# Reading a minibinder's interface with an arsenate reductase family protein

Target, an arsenate reductase family protein from Myxococcia: MTVTLYQYPKCSTCRKAANWLEQQGIAYTSVHLVEATPEAPVLQDLWSRSGLPLKKLFNTAGQSYRAGNWKDRLASTSDDDALASLASDGMLIKRPLLDVGNTVLVGFREDAYRDALTS

Starting binder, 89 residues: SKELRREARKRVEELLKLLDSLPPKERRRAKREARRRMRRQIRWYERILKKKPKEERKEAAKRFIEHLVNSIRNRLKPEVRRVKKRLAQ

The two are predicted to dock like this:
Amino acid sequence: MTVTLYQYPKCSTCRKAANWLEQQGIAYTSVHLVEATPEAPVLQDLWSRSGLPLKKLFNTAGQSYRAGNWKDRLASTSDDDALASLASDGMLIKRPLLDVGNTVLVGFREDAYRDALTS
Amino acid sequence: SKELRREARKRVEELLKLLDSLPPKERRRAKREARRRMRRQIRWYERILKKKPKEERKEAAKRFIEHLVNSIRNRLKPEVRRVKKRLAQ
């Protein structure tokens, strides 16, 4: 089973997710959201497999979100333009993202990780 | 459009000079990978550009070129750093 963790290592929530995966003995590939920001088509695929509104892929607590005035802009921005913006600034992307193949989890919730990764 | 593709290629080829500090084999591989990523993104942006009203396409293309260039730039500098670190071990 291929598990990919998209993360920002300085983020405490990302460290919690990585620690949990390691404690469970789950092998995973790590992708640095800032130094290896996923391209827009990759983000589109991740978003579609998350089952969530695109808004949930935005890091609303971050400086890039505030500086871009995304709170006001997002409702009038097309999905395609929003995906392009996420791909241009990895600090704008909600983290962590966990790709477990058939599904993508956004943010860290231990119960969600357990349900997705253990039968 | 041809204009988005041409300008994006021009901008990215200039960025690829950042890879010139790598040894020849690693430089060639990194440039090939960067060009592959560029082409994939160009196809994606061209597709969504066609969905826009004709009068909006010029400004949208400018934004998309900047997004694509930033996406490539943000990967290149860390990649150079990682390759040099690996080779120094």

The site on the target comprises a loop from Val34 to Glu39 and helical surfaces at Ala40, Pro41, Gln44 and from Asp80 to Ser88. The binder faces it with helices 2 and 3. All complexes here are computer models, so every binding outcome is a prediction rather than a measurement.

Mutations always refer to the binder. Each variant is made from, and compared with, the best design so far, called the template.

## The binder's outer positions and helix 3

Binder Leu4, in helix 1, has no lasting target contact. Does p.Leu4Phe reduce predicted binding?

Prediction: No, it increases it, and this variant becomes the template. Phe4 also stays clear of the target, although binder Phe64 now rests against target Asp81. Any effect is probably indirect.

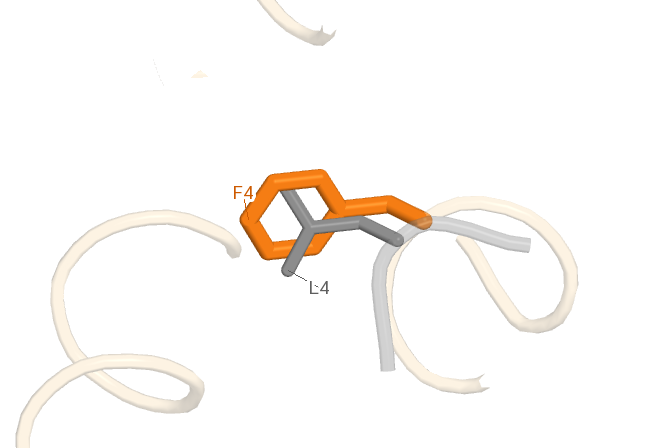
Close-up of p.Leu4Phe, with the old side chain gray and the new one orange; target residues, blue in these close-ups, are too distant to appear here. In every panel, a dashed line is a polar contact in that particular model; the text goes by what most predictions agree on, which may be fewer bonds.

In helix 3, binder His67 lies against target Ala84 and hydrogen-bonds to Ser85 and Ser88. Binder Asn74 bonds to the backbone of target Ser88, and binder Pro78 touches target Glu35. How does p.His67Trp + p.Asn74His + p.Pro78His compare in predicted affinity?

Prediction: It falls far short of the template. No reliable binding arrangement emerges. Larger rings may disrupt the polar contacts around target Ser88, but no single mutation can be blamed.

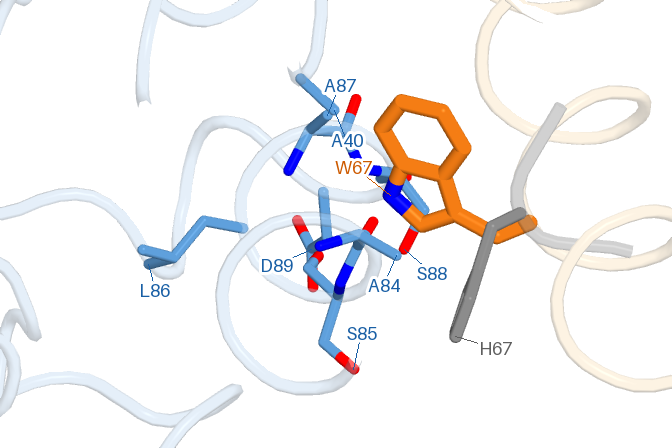
Close-up of p.His67Trp, overlaid on the template's pose, with target Ala84, Ser85 and Ser88.

Binder Arg29, in helix 2, sits away from the interface. Does p.Arg29Lys improve predicted binding, or is it a liability?

Prediction: Neither; it is about neutral, and the template stays. Lysine keeps the positive charge and likewise has no target partner.

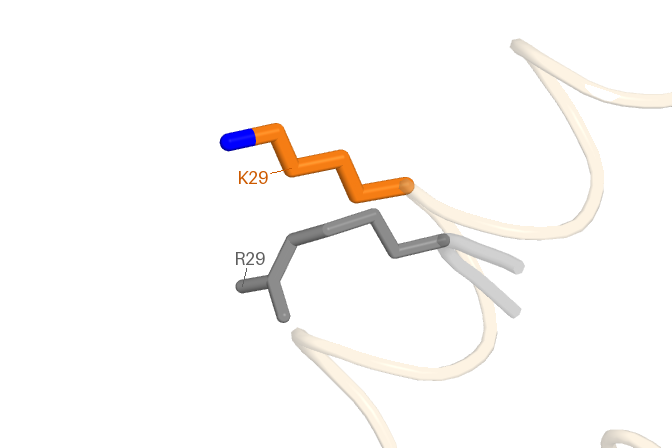
Close-up of p.Arg29Lys, with no target residue near enough to draw.

Binder Arg75, in helix 3, touches target Ala36 and hydrogen-bonds to the backbone of Ala36 and Thr37. Can p.Arg75Tyr be regarded as beneficial for modelled binding?

Prediction: No, it is strongly detrimental. The binder's placement becomes uncertain. A rigid, neutral ring probably cannot replace arginine's flexible reach and positive charge beside this acidic loop.

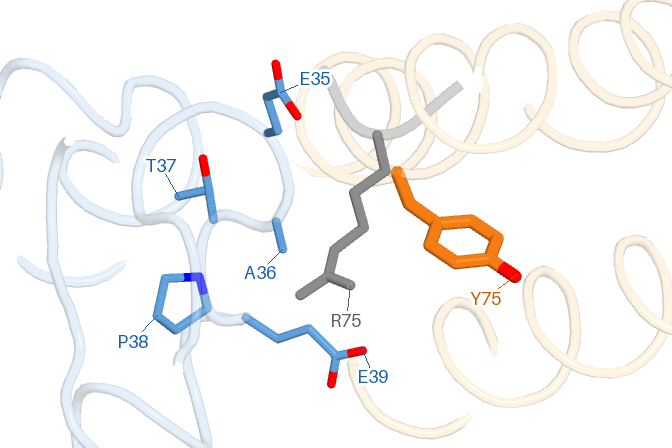
Close-up of p.Arg75Tyr beside the target loop from Glu35 to Glu39.

## Between the target's loop and its helices

Binder Met38, in helix 2, makes no persistent target contact. Does p.Met38Gln reduce predicted binding?

Prediction: No, binding holds, and the template is unchanged. Gln38 only grazes target Glu39. Binder Gln41 gains a hydrogen bond to the backbone of target Ala40, while binder Arg40 and Lys51 lose their salt bridges and Phe64 leaves target Asp81. These shifts apparently offset one another.

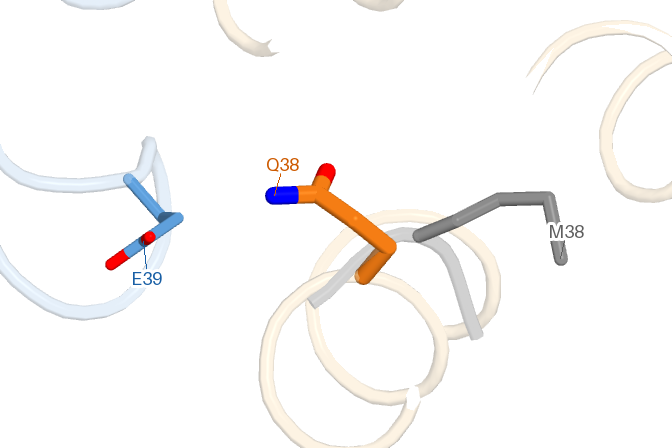
Close-up of p.Met38Gln with target Glu39.

Binder Tyr45, Phe64 and His67 all meet target Ala84. Phe64 also touches target Asp81, and His67 bonds to target Ser85 and Ser88. How does p.Tyr45Phe + p.Phe64Val + p.His67Leu compare in predicted affinity?

Prediction: It falls far below the template. Phe45 and Leu67 still touch target Ala84, but the serine hydrogen bonds vanish, Val64 loses contact, and binder Asn70 leaves target Ser88. Lost polar pairing and shorter reach may both contribute.

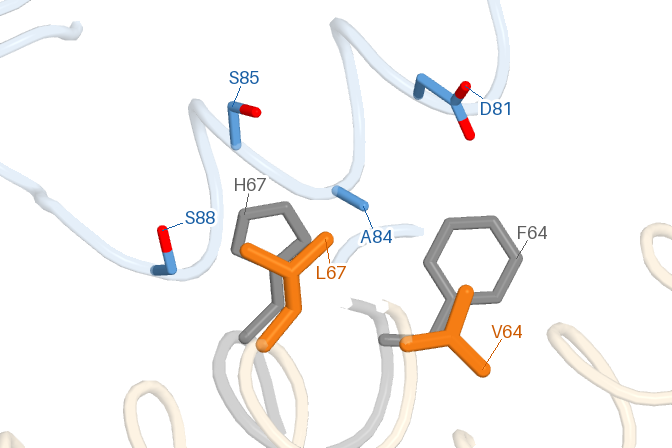
Close-up of p.Phe64Val + p.His67Leu with target Asp81, Ala84, Ser85 and Ser88.

Binder Arg29 and Met38 have no regular partners, while Ser71, in helix 3, brushes target Glu39, Ala87 and Ser88. Does p.Arg29Lys + p.Met38Gln + p.Ser71Asn improve predicted binding, or is it a liability?

Prediction: It improves binding greatly, and all three mutations enter the template. Asn71 hydrogen-bonds to the backbone of target Thr37, Pro38 and Ala87, linking loop and helix. Lys29 and Gln38 remain out of contact and were each neutral alone, so asparagine's longer reach and amide group are the likely explanation.

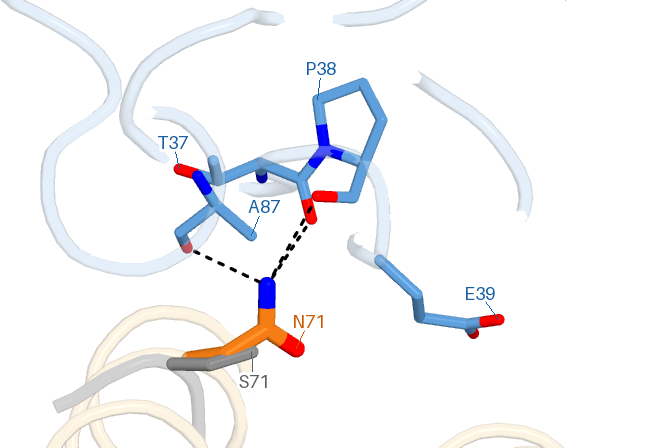
Close-up of p.Ser71Asn with target Thr37, Pro38, Glu39 and Ala87.

Binder Trp44, in helix 2, nestles against target Ala40, Pro41, Gln44, Asp80 and Leu83, and hydrogen-bonds to that Gln44. Can p.Trp44Ile be regarded as beneficial for modelled binding?

Prediction: No, it is severely detrimental. No dependable complex forms in the model. Isoleucine is hydrophobic too, but lacks the broad indole ring and its NH donor, which this patch seems to need.

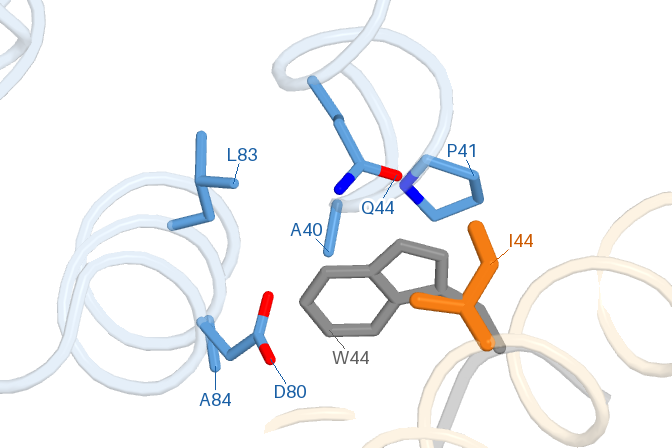
Close-up of p.Trp44Ile, overlaid on the template's pose, with target Ala40, Pro41, Gln44, Asp80 and Leu83.

Binder Ile48 leans on target Asp80, binder Lys52 forms a salt bridge with target Asp81, and binder Pro78 touches target Glu35. Does p.Ile48Leu + p.Lys52Gln + p.Pro78Val reduce predicted binding?

Prediction: Yes, it reduces it sharply. The binder has no well-defined position. Removing lysine's charge is a plausible cause, though the other mutations could matter too.

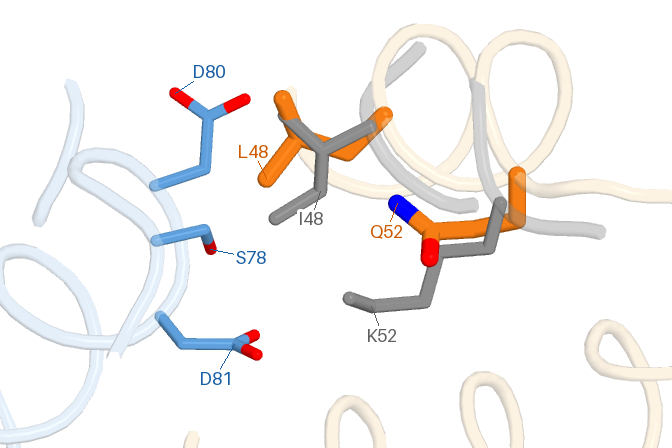
Close-up of p.Ile48Leu + p.Lys52Gln with target Ser78, Asp80 and Asp81.

## Around the target's acidic side chains

Binder Arg40 now only skims target Glu39 and Pro41. Binder Tyr45 touches target Ala84, and binder Arg63 forms a salt bridge with target Asp81. How does p.Arg40Ser + p.Tyr45Ser + p.Arg63Met compare in predicted affinity?

Prediction: It outperforms the template and replaces it. Ser40 remains marginal, Ser45 loses contact, and Met63 lies against target Asp81. Binder Arg36 gains a salt bridge to target Glu39, Arg37 bonds to the backbone of target Thr37, and Trp44 reaches target Ala84, while some packing by binder Arg37, Trp44 and Phe64 is lost. Smaller side chains may let helix 2 settle differently, but the credit belongs to the set.

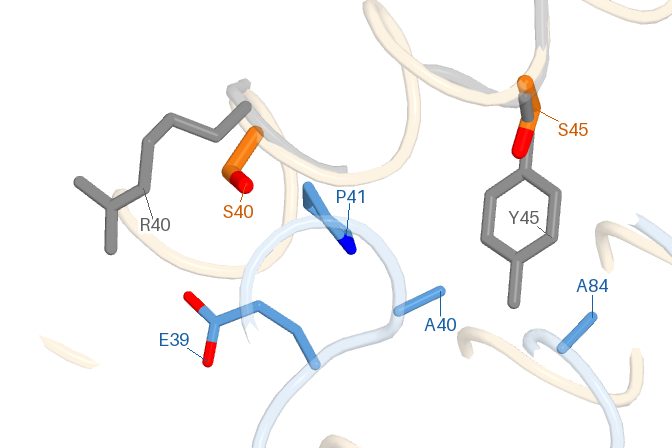
Close-up of p.Arg40Ser + p.Tyr45Ser with target Glu39, Ala40, Pro41 and Ala84.

Binder Lys52, in the loop after helix 2, pairs with target Asp81. Does p.Lys52Ile improve predicted binding, or is it a liability?

Prediction: It is a major liability. The model finds no trustworthy placement. Together with the earlier variant containing Gln52, this suggests that the position needs its positive charge.

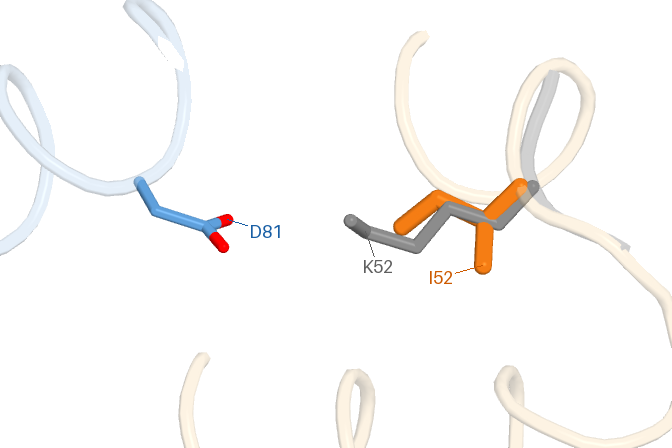
Close-up of p.Lys52Ile, overlaid on the template's pose, with target Asp81.

Binder Arg82, late in helix 3, forms a salt bridge with target Glu35. Can p.Arg82Ile be regarded as beneficial for modelled binding?

Prediction: No, it is essentially inconsequential, and the template keeps Arg82. Ile82 hardly reaches target Glu35. The lost bridge may be exposed to water, where charge pairs often contribute little.

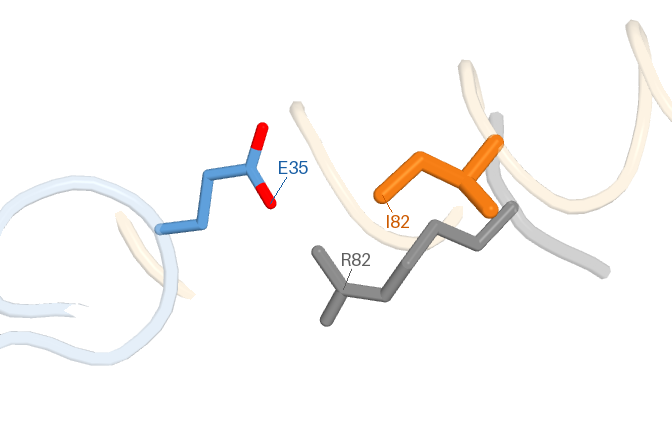
Close-up of p.Arg82Ile with target Glu35.

Binder Arg37 bonds to the backbone of target Thr37 and pairs with target Glu39, which binder Gln41 also touches. Binder Met63 rests on target Asp81. Does p.Arg37Lys + p.Gln41Lys + p.Met63Phe reduce predicted binding?

Prediction: Yes, by a wide margin. The docking becomes unreliable despite added positive charge. Lysine may fail to reproduce arginine's forked hydrogen bonding, or the changes at 41 and 63 may fit poorly.

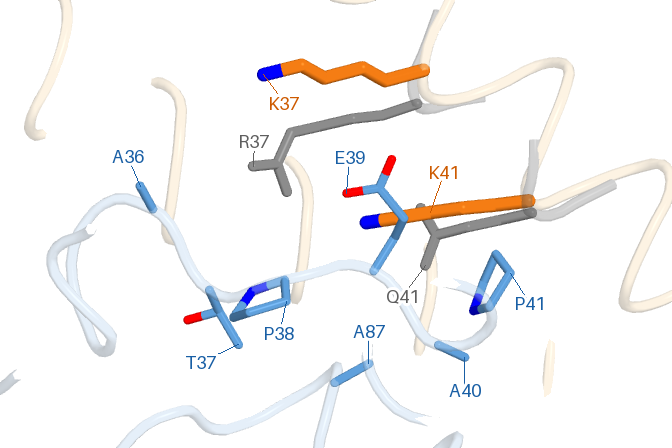
Close-up of p.Arg37Lys + p.Gln41Lys, overlaid on the template's pose, with target Thr37, Glu39 and Ala40.

## The contact faces of helices 2 and 3

Binder Phe64 sits against target Ala84. How does p.Phe64Ile compare in predicted affinity?

Prediction: It falls far short of the template. Ile64 loses touch with the target, as Val64 did. Binder Arg36 also loses its salt bridge, Arg37 its backbone bond, and Met63 its contact with target Asp81. The aromatic ring may therefore help position both helices.

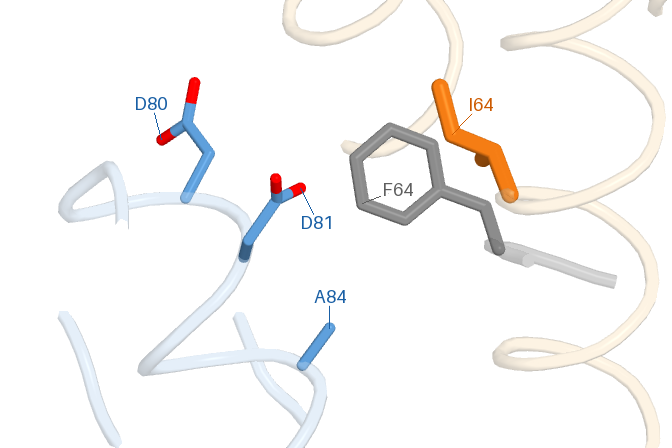
Close-up of p.Phe64Ile with target Asp80, Asp81 and Ala84.

Binder Ser40 grazes target Glu39 and Pro41, binder Ser45 has no partner, and binder Ile48 touches target Asp80. Does p.Ser40Arg + p.Ser45Tyr + p.Ile48Leu improve predicted binding, or is it a liability?

Prediction: It is a serious liability. Arg40 pairs with target Glu39 and touches Pro41, Tyr45 regains target Ala84, and Leu48 still meets target Asp80. However, the contacts that binder Arg36, Arg37 and Trp44 gained when the serines came in disappear. That reversal may explain the drop, though Leu48 could share responsibility. New contacts need not mean a better design.

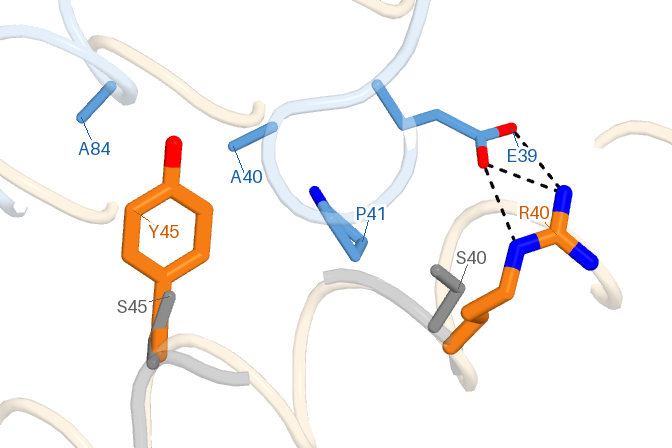
Close-up of p.Ser40Arg + p.Ser45Tyr with target Glu39, Ala40, Pro41 and Ala84.

Binder Arg36 pairs with target Glu39, while binder Asn70 and Arg75 touch target Ser88 and Ala36, respectively. Can p.Arg36Asn + p.Asn70Ser + p.Arg75Glu be regarded as beneficial for modelled binding?

Prediction: No, it is highly detrimental. No convincing complex results. Removing arginines and adding a carboxylate beside an acidic loop probably creates repulsion, although the individual effects are not separated.

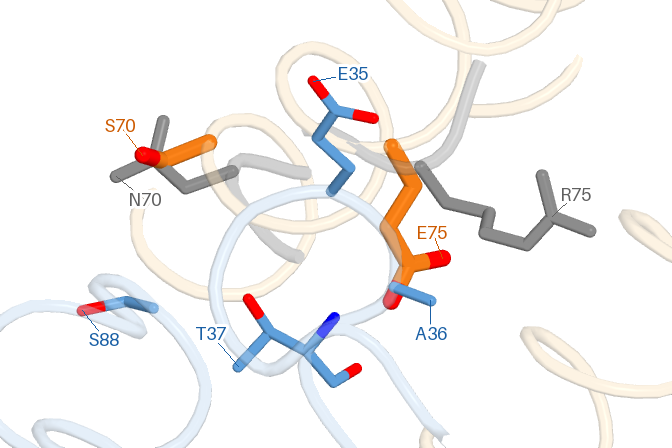
Close-up of p.Asn70Ser + p.Arg75Glu, overlaid on the template's pose, with target Glu35, Ala36, Thr37 and Ser88.

Binder Glu13, in helix 1, is off the interface. Binder Trp44 covers the target patch around Pro41 and Leu83 and bonds to target Gln44, while binder Pro78 touches target Glu35. Does p.Glu13Lys + p.Trp44Tyr + p.Pro78Asn reduce predicted binding?

Prediction: Yes, heavily. The binding geometry is unresolved. Given the Ile44 result, tyrosine may be another poor substitute for indole, but it is not tested alone.

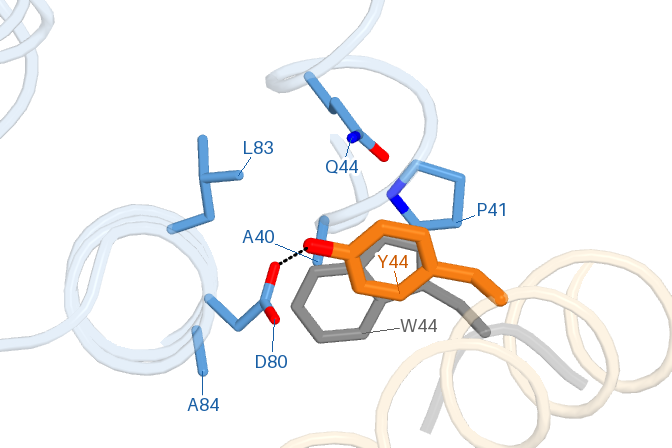
Close-up of p.Trp44Tyr with target Ala40, Pro41, Gln44, Asp80, Leu83 and Ala84.

Binder Arg6 has no target partner, binder Gln41 touches target Glu39, and binder Pro78 touches target Glu35. How does p.Arg6Lys + p.Gln41Leu + p.Pro78Tyr compare in predicted affinity?

Prediction: It trails the template badly. The binder cannot be placed with confidence. Leucine may suit a neighboring carboxylate poorly, and replacing proline may reshape helix 3.

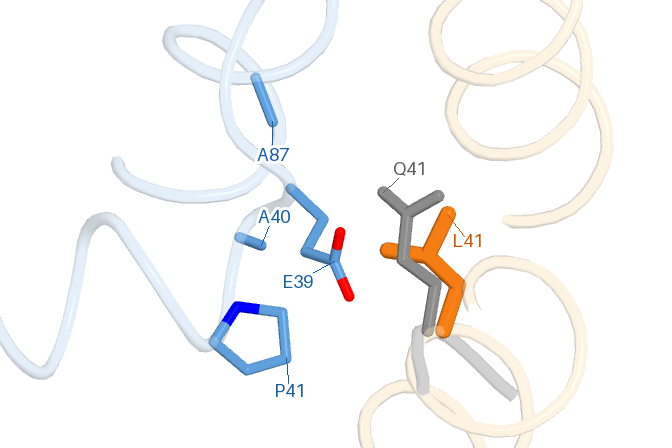
Close-up of p.Gln41Leu with target Glu39, Ala40, Pro41 and Ala87.

Binder Arg37 holds target Thr37 and Glu39. Binder Phe64 and His67 meet target Ala84, with His67 also touching Ser85 and bonding to Ser88 of the target. Does p.Arg37Met + p.Phe64Gln + p.His67Ile improve predicted binding, or is it a liability?

Prediction: It is a large liability. No credible arrangement remains. Losing a charge, an aromatic ring and a hydrogen bond together probably undermines both sides of the site.

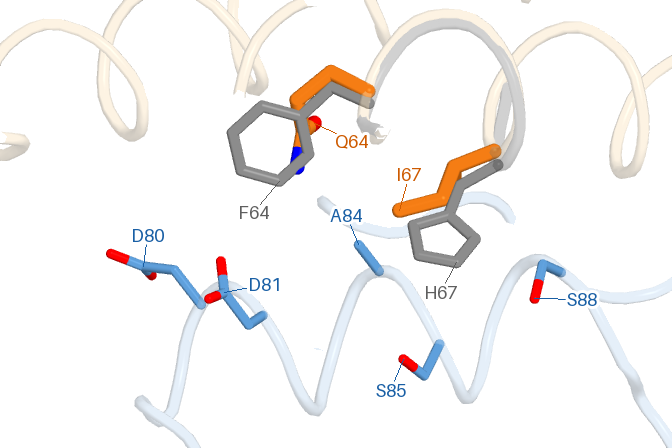
Close-up of p.Phe64Gln + p.His67Ile, overlaid on the template's pose, with target Asp81, Ala84, Ser85 and Ser88.

## The whole interface

The best design carries p.Leu4Phe + p.Arg29Lys + p.Met38Gln + p.Arg40Ser + p.Tyr45Ser + p.Arg63Met + p.Ser71Asn. It is predicted to bind far better than the starting design, and its interface is modelled with confidence.

Final binder: SKEFRREARKRVEELLKLLDSLPPKERRKAKREARRRQRSQIRWSERILKKKPKEERKEAAKMFIEHLVNNIRNRLKPEVRRVKKRLAQ

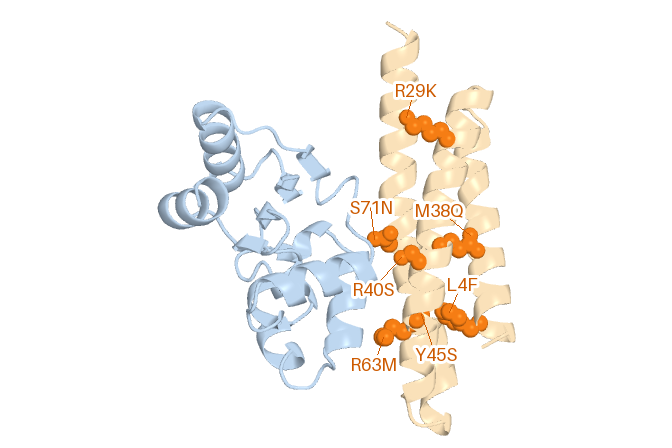
The final complex, with the target pale blue, the binder pale orange and side chains that differ from the start as orange spheres.

The predictions favor large aromatics on the target's helical surface: binder Trp44 over target Pro41 and Leu83, and Phe64 against target Ala84. They also favor binder Lys52 opposite target Asp81 and Arg75 beside the target loop. Single substitutions support each of these, whereas the charge at binder position 82 appears dispensable.

Evidence from combined mutations favors binder Asn71 bridging target backbone groups, His67 bonding to target Ser88, and Arg36 and Arg37 facing target Glu39. Serines at binder positions 40 and 45 are favored together with Met63. Binder Gln41, Ile48 and Pro78 are prudent to keep, though none is tested alone.

The predictions argue against shrinking the aromatic anchors, replacing hydrogen-bonding side chains with aliphatic ones, or putting negative charge beside the target's acidic loop.